# Fitting a nanobody to a methionine-rich site

Methionine, with its long, flexible, hydrophobic side chain, is the signature residue of this site on the nucleoid-associated protein WPS_00290. It recurs along the helices and in a neighbouring loop, interspersed with polar glutamines.

Target sequence: MNQAQMMQQMRKMQQEMARIQEELANTVVEGSASGGLVTVGITGEFQVKKVTIKPDAVDPDDVETLEDLLVVALNDALGKVQALSSQKMGALTGGLKIPGM

Starting nanobody: EVQLVESGGGVVQPGGSLRLSCAASGFTSIVLIEYWYRQAAGIERELIASIDVAGNTEYADSVKGRFTISRDNSENTMYLQMNSLRAEDTGLYYCVKIFLHLGPFFKYELSVHWGQGTLVTVSS

The predicted pose of the binder on its target:
Amino acid sequence: MNQAQMMQQMRKMQQEMARIQEELANTVVEGSASGGLVTVGITGEFQVKKVTIKPDAVDPDDVETLEDLLVVALNDALGKVQALSSQKMGALTGGLKIPGM
Amino acid sequence: EVQLVESGGGVVQPGGSLRLSCAASGFTSIVLIEYWYRQAAGIERELIASIDVAGNTEYADSVKGRFTISRDNSENTMYLQMNSLRAEDTGLYYCVKIFLHLGPFFKYELSVHWGQGTLVTVSS
């Protein structure tokens, strides 16, 4: 066993990682607040694709509530993306969680 | 910055045993695979043992049955138990790890890190 075998192992892991990352980029996860009054679509690579706000969520005299609903929907989406990323990376990591996710 | 520190090297008589340790420090990510290399004077580095994330091990023919690689994930430490040592095992022993981490722009990256080495001398 030699250094060339280590480099081959690294290339195989890089190829699998690239496949998983492409899969994540093409998957949209939806987070929501208040039964869908505000929804946010985010890809598995944390790109925001869509924000939907139902008219019932909009009150010109209470912008703070809409801002709170957006925070809730965004955090819900981010949590789901983290779970999806961990699931897809699990085959490469043996199920271990990546620090900083 | 990841730093790998080997320890446990020393002088031992033929037939003796040593246990090498490799501890990682600094900001660390998931270790995907770990290796022990050795380098004798005038010879290129030789890969002698590996252990992957699932615990699968591989050994060079020259050390099979005498050396055992292991790790303790709770202490983030890898070991090499060396038994029945021979003069030909003399050399500088390196810890090597491949890490998976989250890089810029939320992209996963791999990196290879080497320790500075620990010296093993087998002589009468």

All structures and outcomes here are computed predictions, and none has been tested at the bench. Residues are numbered sequentially along each chain, without an antibody numbering scheme. Each round edits the running best, initially the starting nanobody, whose binding loops are CDR1, CDR2 and CDR3.

## Round 1

What follows from shortening a CDR3 leucine with L102->V?

Predicted binding is reduced, and the edit is dropped. L102 rests against target M101, while the valine variant has no reliable placement to inspect. Valine branches close to the backbone, which may suit this loop poorly.

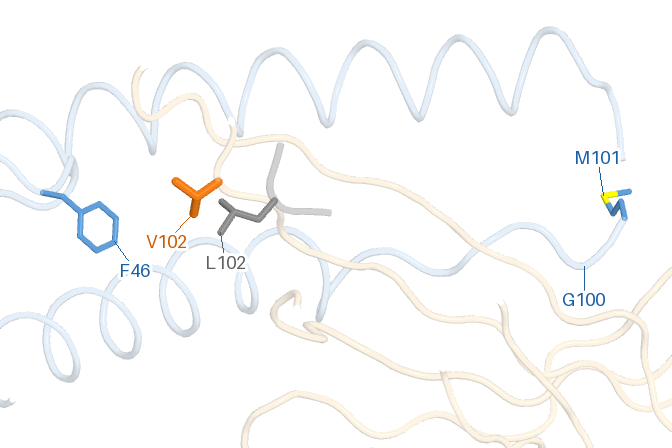
L102->V near target F46, G100 and M101, with the old side chain gray, the new one orange and target residues blue. The close-ups each come from a single predicted structure, whose polar contacts are dashed; the description keeps to bonds found in a majority of the models.

## Round 2

How do I33->Y and Y35->N in CDR1 fare alongside S50->L in CDR2?

Predicted affinity is lower, so the starting design stays. Beforehand, I33 meets target M13, Y35 lies against target M6 and hydrogen-bonds to Q9, and S50 only grazes target M1. The new arrangement is uncertain. Asparagine may be too short to replace tyrosine, but no edit can be singled out.

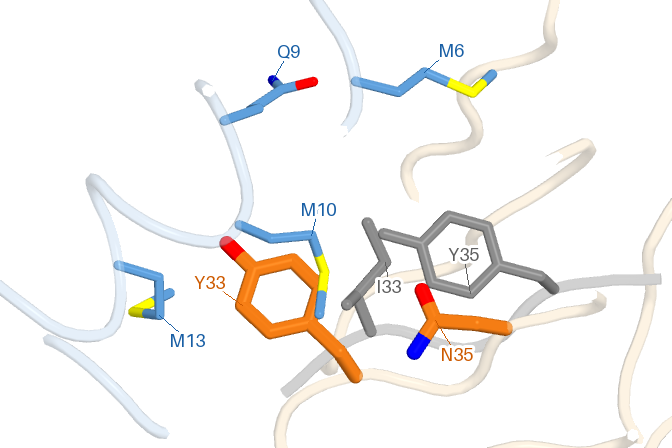
I33->Y and Y35->N with target M6, Q9, M10 and M13.

## Round 3

What happens with two hydrophobic exchanges, L32->F in CDR1 and L102->M in CDR3?

The pair reduces predicted binding and is discarded. L32 nestles among target M13, L92 and T93, and L102 touches target M101. Neither replacement can be located with confidence. A rigid ring might crowd position 32, though the methionine could equally be responsible.

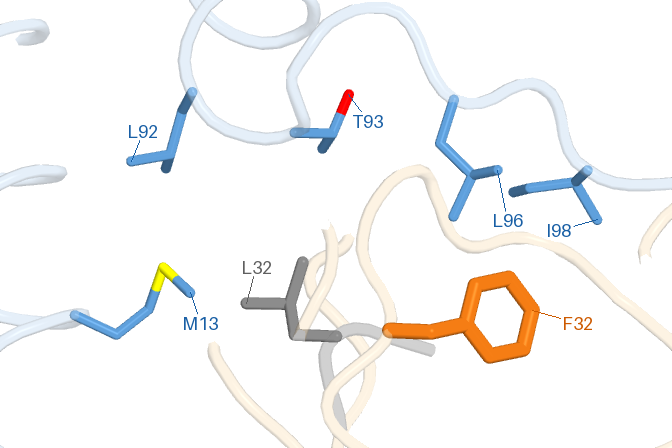
L32->F among target M13, L92, T93, L96 and I98.

## Round 4

L102->G removes a CDR3 side chain, and Y108->F removes a hydroxyl from the same loop. What results?

Predicted binding is essentially unchanged, and the running best stands. F108 keeps the tyrosine's contacts with target M17, Q21, M89 and I98 but lacks its hydrogen bond to S85. G102 gives up target M101 and merely brushes I98 and P99. Elsewhere, binder Y37 gains target N2 and L100 gains target M89, while packing against target M1 and E45 is lost. The ring probably matters more than its hydroxyl, although these shifts could mask a cost.

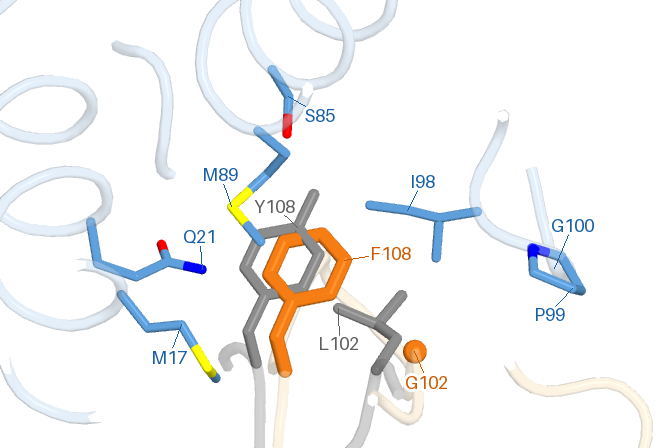
Y108->F and L102->G with target M17, Q21, S85, M89, I98 and P99.

## Round 5

What is the effect of V53->G in CDR2 with H101->N and L110->P in CDR3?

Predicted affinity is lower, and none is kept. V53 contacts target T93 and G94, L110 lies along target M13, Q14 and M17, and H101 has no consistent partner. The variant's position is unresolved. Glycine removes a packing surface and proline constrains the backbone, so either could contribute.

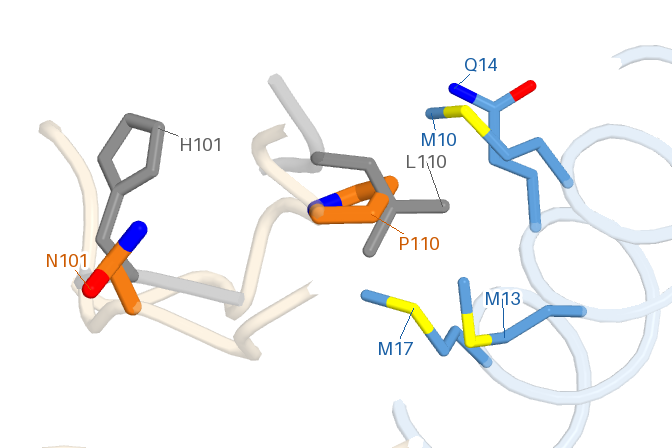
L110->P and H101->N with target M10, M13, Q14 and M17.

## Round 6

How does the design respond to Y108->Q alone?

Predicted binding is reduced, so tyrosine stays. Its ring spans target M17, Q21, M89 and I98, and its hydroxyl bonds to S85. Glutamine can also form hydrogen bonds, yet this variant finds no dependable fit. Together with round 4, this suggests that the position needs a broad hydrophobic face.

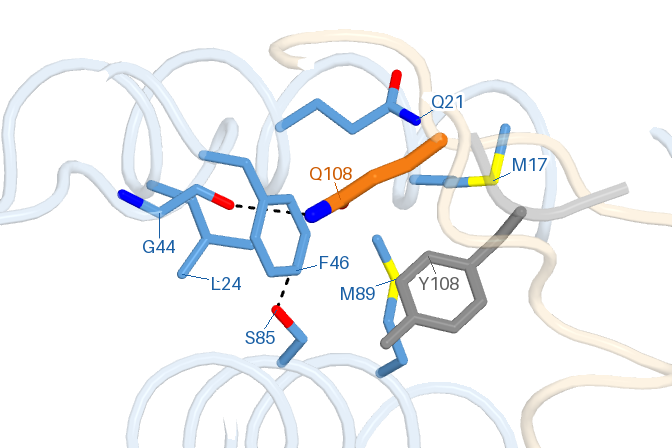
Y108->Q with target M17, Q21, L24, F46, S85 and M89.

## Round 7

What does one extra carbon do in V112->L, near the end of CDR3?

Predicted binding is improved, and L112 enters the running best. Valine reaches only target M10, whereas leucine touches both M6 and M10. These methionines lie about one helical turn apart, and bridging them plausibly buries more hydrophobic surface.

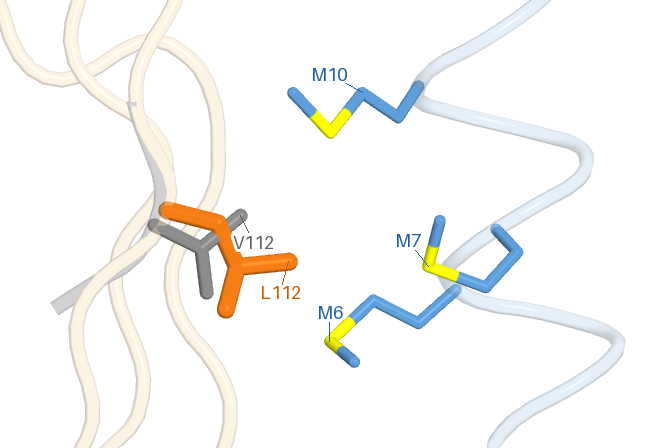
V112->L beside target M6, M7 and M10.

## Round 8

What comes of pairing A54->G in CDR2 with Y108->W?

Predicted binding is about the same, and neither edit is adopted. Position 54 has no lasting target contact in either form. Tryptophan preserves packing with target M17, Q21 and M89, the backbone hydrogen bond to Q21 and the bond to S85, while trading target I98 for M101. The two rings appear to do similar work.

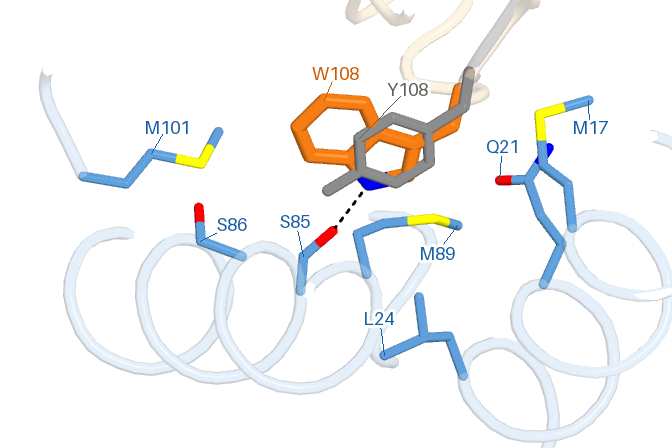
Y108->W with target M17, Q21, S85, M89 and M101.

## Round 9

Suppose the aromatic ring moves along CDR3, through Y108->M and L110->Y. What then?

Predicted affinity is much lower, and both edits are rejected. They replace the ring between target M17 and M89 and the leucine lying along target M10, M13, Q14 and M17. No trustworthy complex emerges. The missing ring at 108, the added bulk at 110, or both may be the cause.

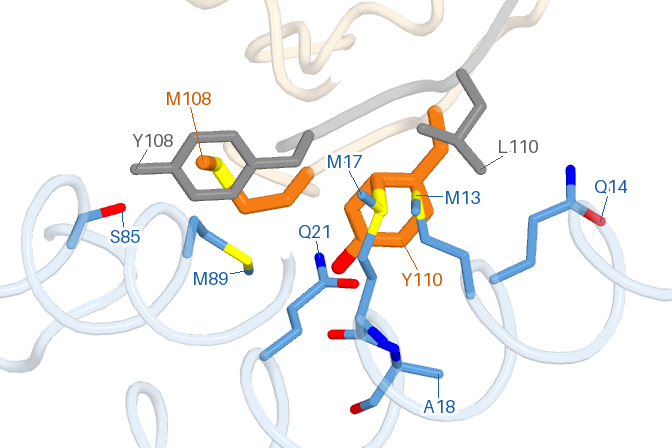
L110->Y and Y108->M with target M13, Q14, M17, Q21, S85 and M89.

## Round 10

How does CDR3 take F106->G, Y108->W and L110->M together?

Predicted affinity is higher, and all three are carried forward. Position 106 exchanges packing against target F46 for a backbone hydrogen bond to target Q21. W108 sits against target M17, M89 and M101 and retains the bonds to Q21 and S85, while M110 covers the same residues as leucine. Binder L100 gains target M17, and I30 loses target L96 and K97.

Glycine may let the backbone approach the helix, and methionine may adapt well to its surface. Neither edit is tested alone, so the gain belongs to the combination.

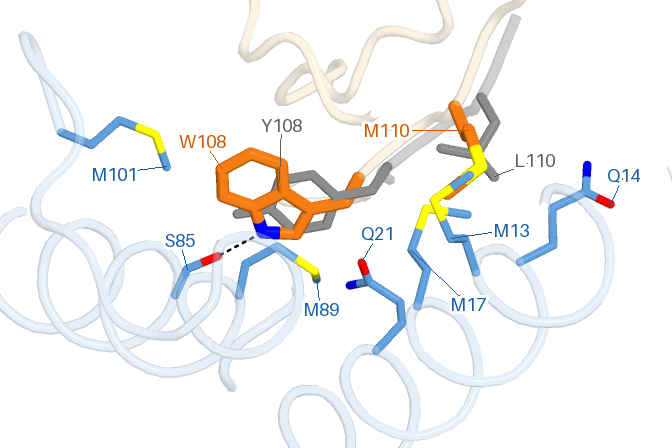
Y108->W and L110->M with target M13, Q14, M17, Q21, S85, M89 and M101.

## Round 11

What happens when I33->R and G106->D add charges and M110->F adds a ring?

Predicted binding is sharply reduced, leaving the round 10 design in place. There, I33 touches target M13, G106 bonds to target Q21, and M110 follows the target helix from M10 to M17. The variant cannot be placed reliably. As in round 9, a ring at 110 accompanies a large loss, but either charge could also contribute.

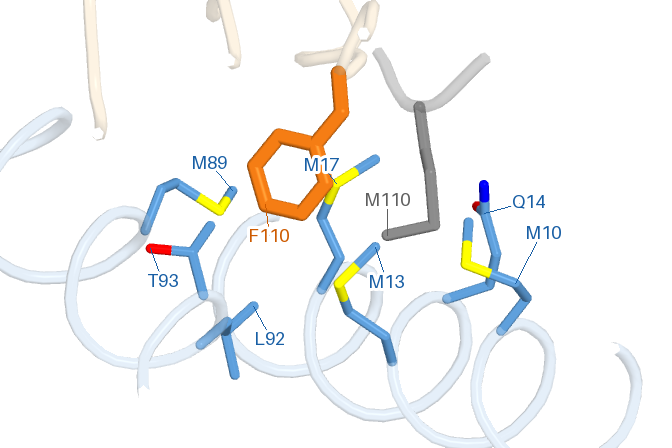
M110->F with target M10, M13, Q14, M17, M89 and L92.

## Round 12

How does a single new charge in CDR1, I30->R, play out?

Predicted binding is effectively unchanged, and isoleucine remains. Arginine keeps the contact with target T93 but loses target I98, while binder L32 picks up T93. Its hydrocarbon stem may substitute for part of the isoleucine, leaving the charged tip in water.

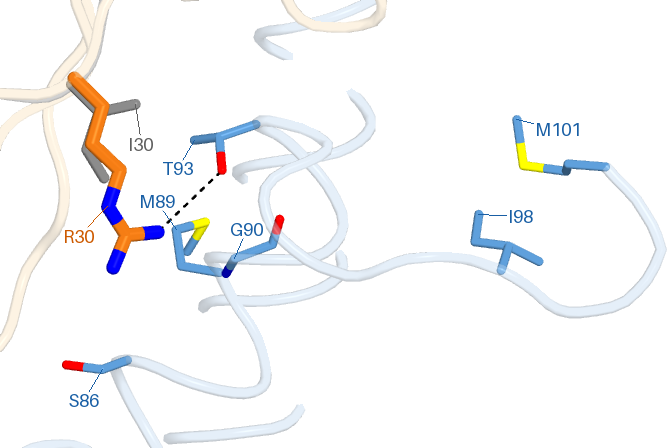
I30->R near target M89, G90, T93, I98 and M101.

## Round 13

What does a much larger side chain do in L32->W?

It lowers predicted affinity and is not retained. Leucine touches target M13 and L92, while tryptophan spreads across target Q9, M10, M13, T93 and I98. Although binder K107 and W108 also find new partners, W108 loses target M17, binder I98 loses target M13, and Y37 loses target Q3. The large ring seems to make its contacts at the expense of the surrounding fit.

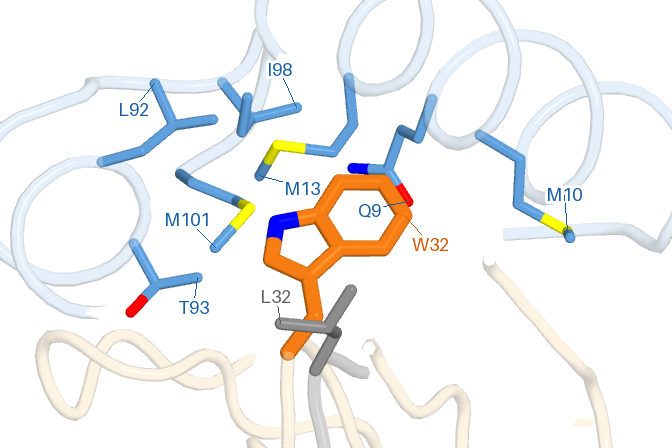
L32->W among target Q9, M10, M13, L92, T93 and I98.

## Round 14

What if W108->A trims the side chain to a methyl group?

Predicted binding is reduced, so W108 stays. Alanine still touches target M17 but loses M89, M101 and the hydrogen bonds to Q21 and S85. Binder K107 also stops packing against target E45, and M110 against target M10. The ring may therefore help seat its neighbours.

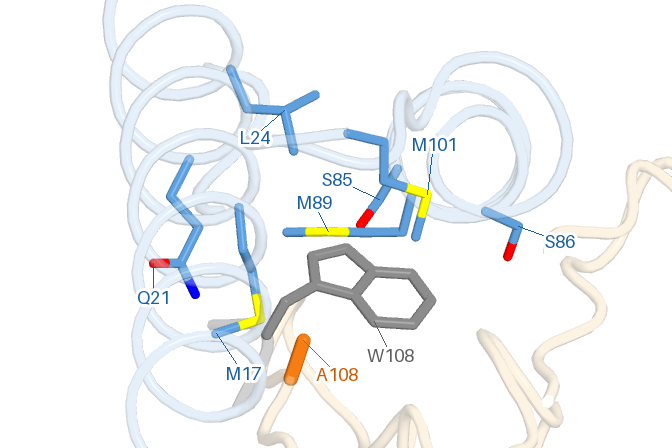
W108->A with target M17, Q21, S85, M89 and M101.

## Round 15

How do I33->K in CDR1 and E109->Y in CDR3 affect the design?

Predicted binding is improved, and both join the running best. Position 33 swaps hydrophobic contact with target M13 for a hydrogen bond to target Q9, whose amide oxygen suits a lysine donor. Position 109 only skims target M17 before and after. Binder I30 regains target L96 and K97, while M110 loses target M10. The new bond is a plausible contributor, but its effect cannot be separated from that of replacing the glutamate.

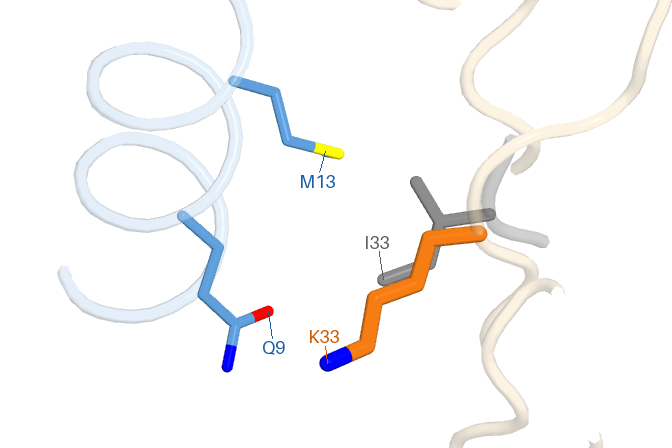
I33->K beside target Q9 and M13.

## Round 16

What follows from V96->F at the base of CDR3?

Predicted affinity is far lower, and valine is kept. V96 contacts target M6, whereas phenylalanine has no stable target partner. The nanobody shifts, and its I30 loses target T93, L96 and K97. The ring probably cannot fit without changing how the two proteins meet.

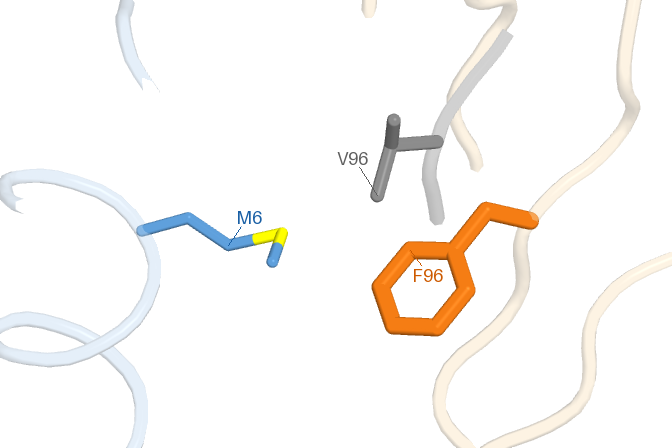
V96->F near target M6.

## Round 17

Where do the adjacent edits W108->Y and Y109->S leave the design?

Predicted binding is roughly unchanged, so the running best holds. Y108 maintains packing with target M17, M89 and I98 and the bonds to Q21 and S85. S109, like tyrosine, scarcely reaches target M17. Gains elsewhere include a salt bridge from binder K107 to target E45. Again, either ring appears to serve at 108, and 109 seems not to require one.

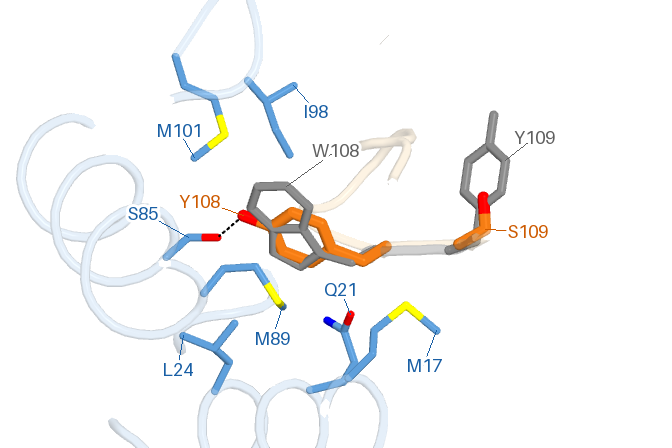
W108->Y and Y109->S with target M17, Q21, S85, M89 and I98.

## Round 18

What is the result of replacing two CDR3 leucines through L102->P and L112->I?

Predicted binding is reduced, and both edits are set aside. Proline loses target M101, and isoleucine contacts target M7 and M10 instead of M6 and M10. Binder K107 gains the salt bridge to target E45 and M110 regains target M10, but CDR1 loses target L92, L96 and K97. A stiffer loop or the lost reach to target M6 could explain the decline.

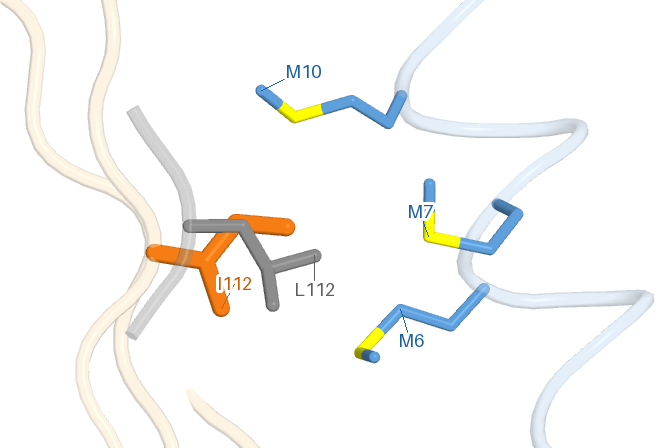
L112->I beside target M6, M7 and M10.

## The overall best design

The round 15 design is the overall best, with much higher predicted affinity than the start and a confidently modelled interface. It carries I33->K, F106->G, Y108->W, E109->Y, L110->M and V112->L.

Final sequence: EVQLVESGGGVVQPGGSLRLSCAASGFTSIVLKEYWYRQAAGIERELIASIDVAGNTEYADSVKGRFTISRDNSENTMYLQMNSLRAEDTGLYYCVKIFLHLGPFGKWYMSLHWGQGTLVTVSS

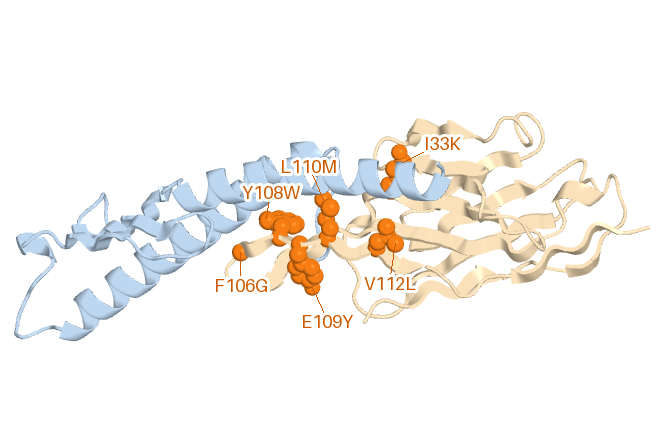
The whole final complex, with the target pale blue, the binder pale orange and side chains that differ from the start as orange spheres.

## What this target wants

The predictions favor a CDR3 that covers the target's methionines with closely fitted hydrophobic side chains. Binder position 108 calls for an aromatic ring against target M17 and M89, with tryptophan or tyrosine also bonding to S85. Methionine or leucine suits 110, along target M13, Q14 and M17. Leucine at 112, bridging target M6 and M10, is the only edit that improves predicted binding in isolation. Binder V96, I98, L100 and L102 complete this surface.

Around it, the predictions favor aliphatic side chains at binder 32 and 53, and hydrogen bonds from K33 and Y35 to target Q9 and from the G106 backbone to target Q21. K33 and G106 have support only in combination with other edits. Positions 30 and 109 appear more permissive.

The predictions argue against large rings at 96 and 32, alanine or glutamine at 108, and valine at 102. Rings at 110 and prolines at 102 or 110 are also suspect, though they appear only alongside other edits. Extra bulk is favored where it reaches nearby hydrophobic surface without displacing the rest of the interface.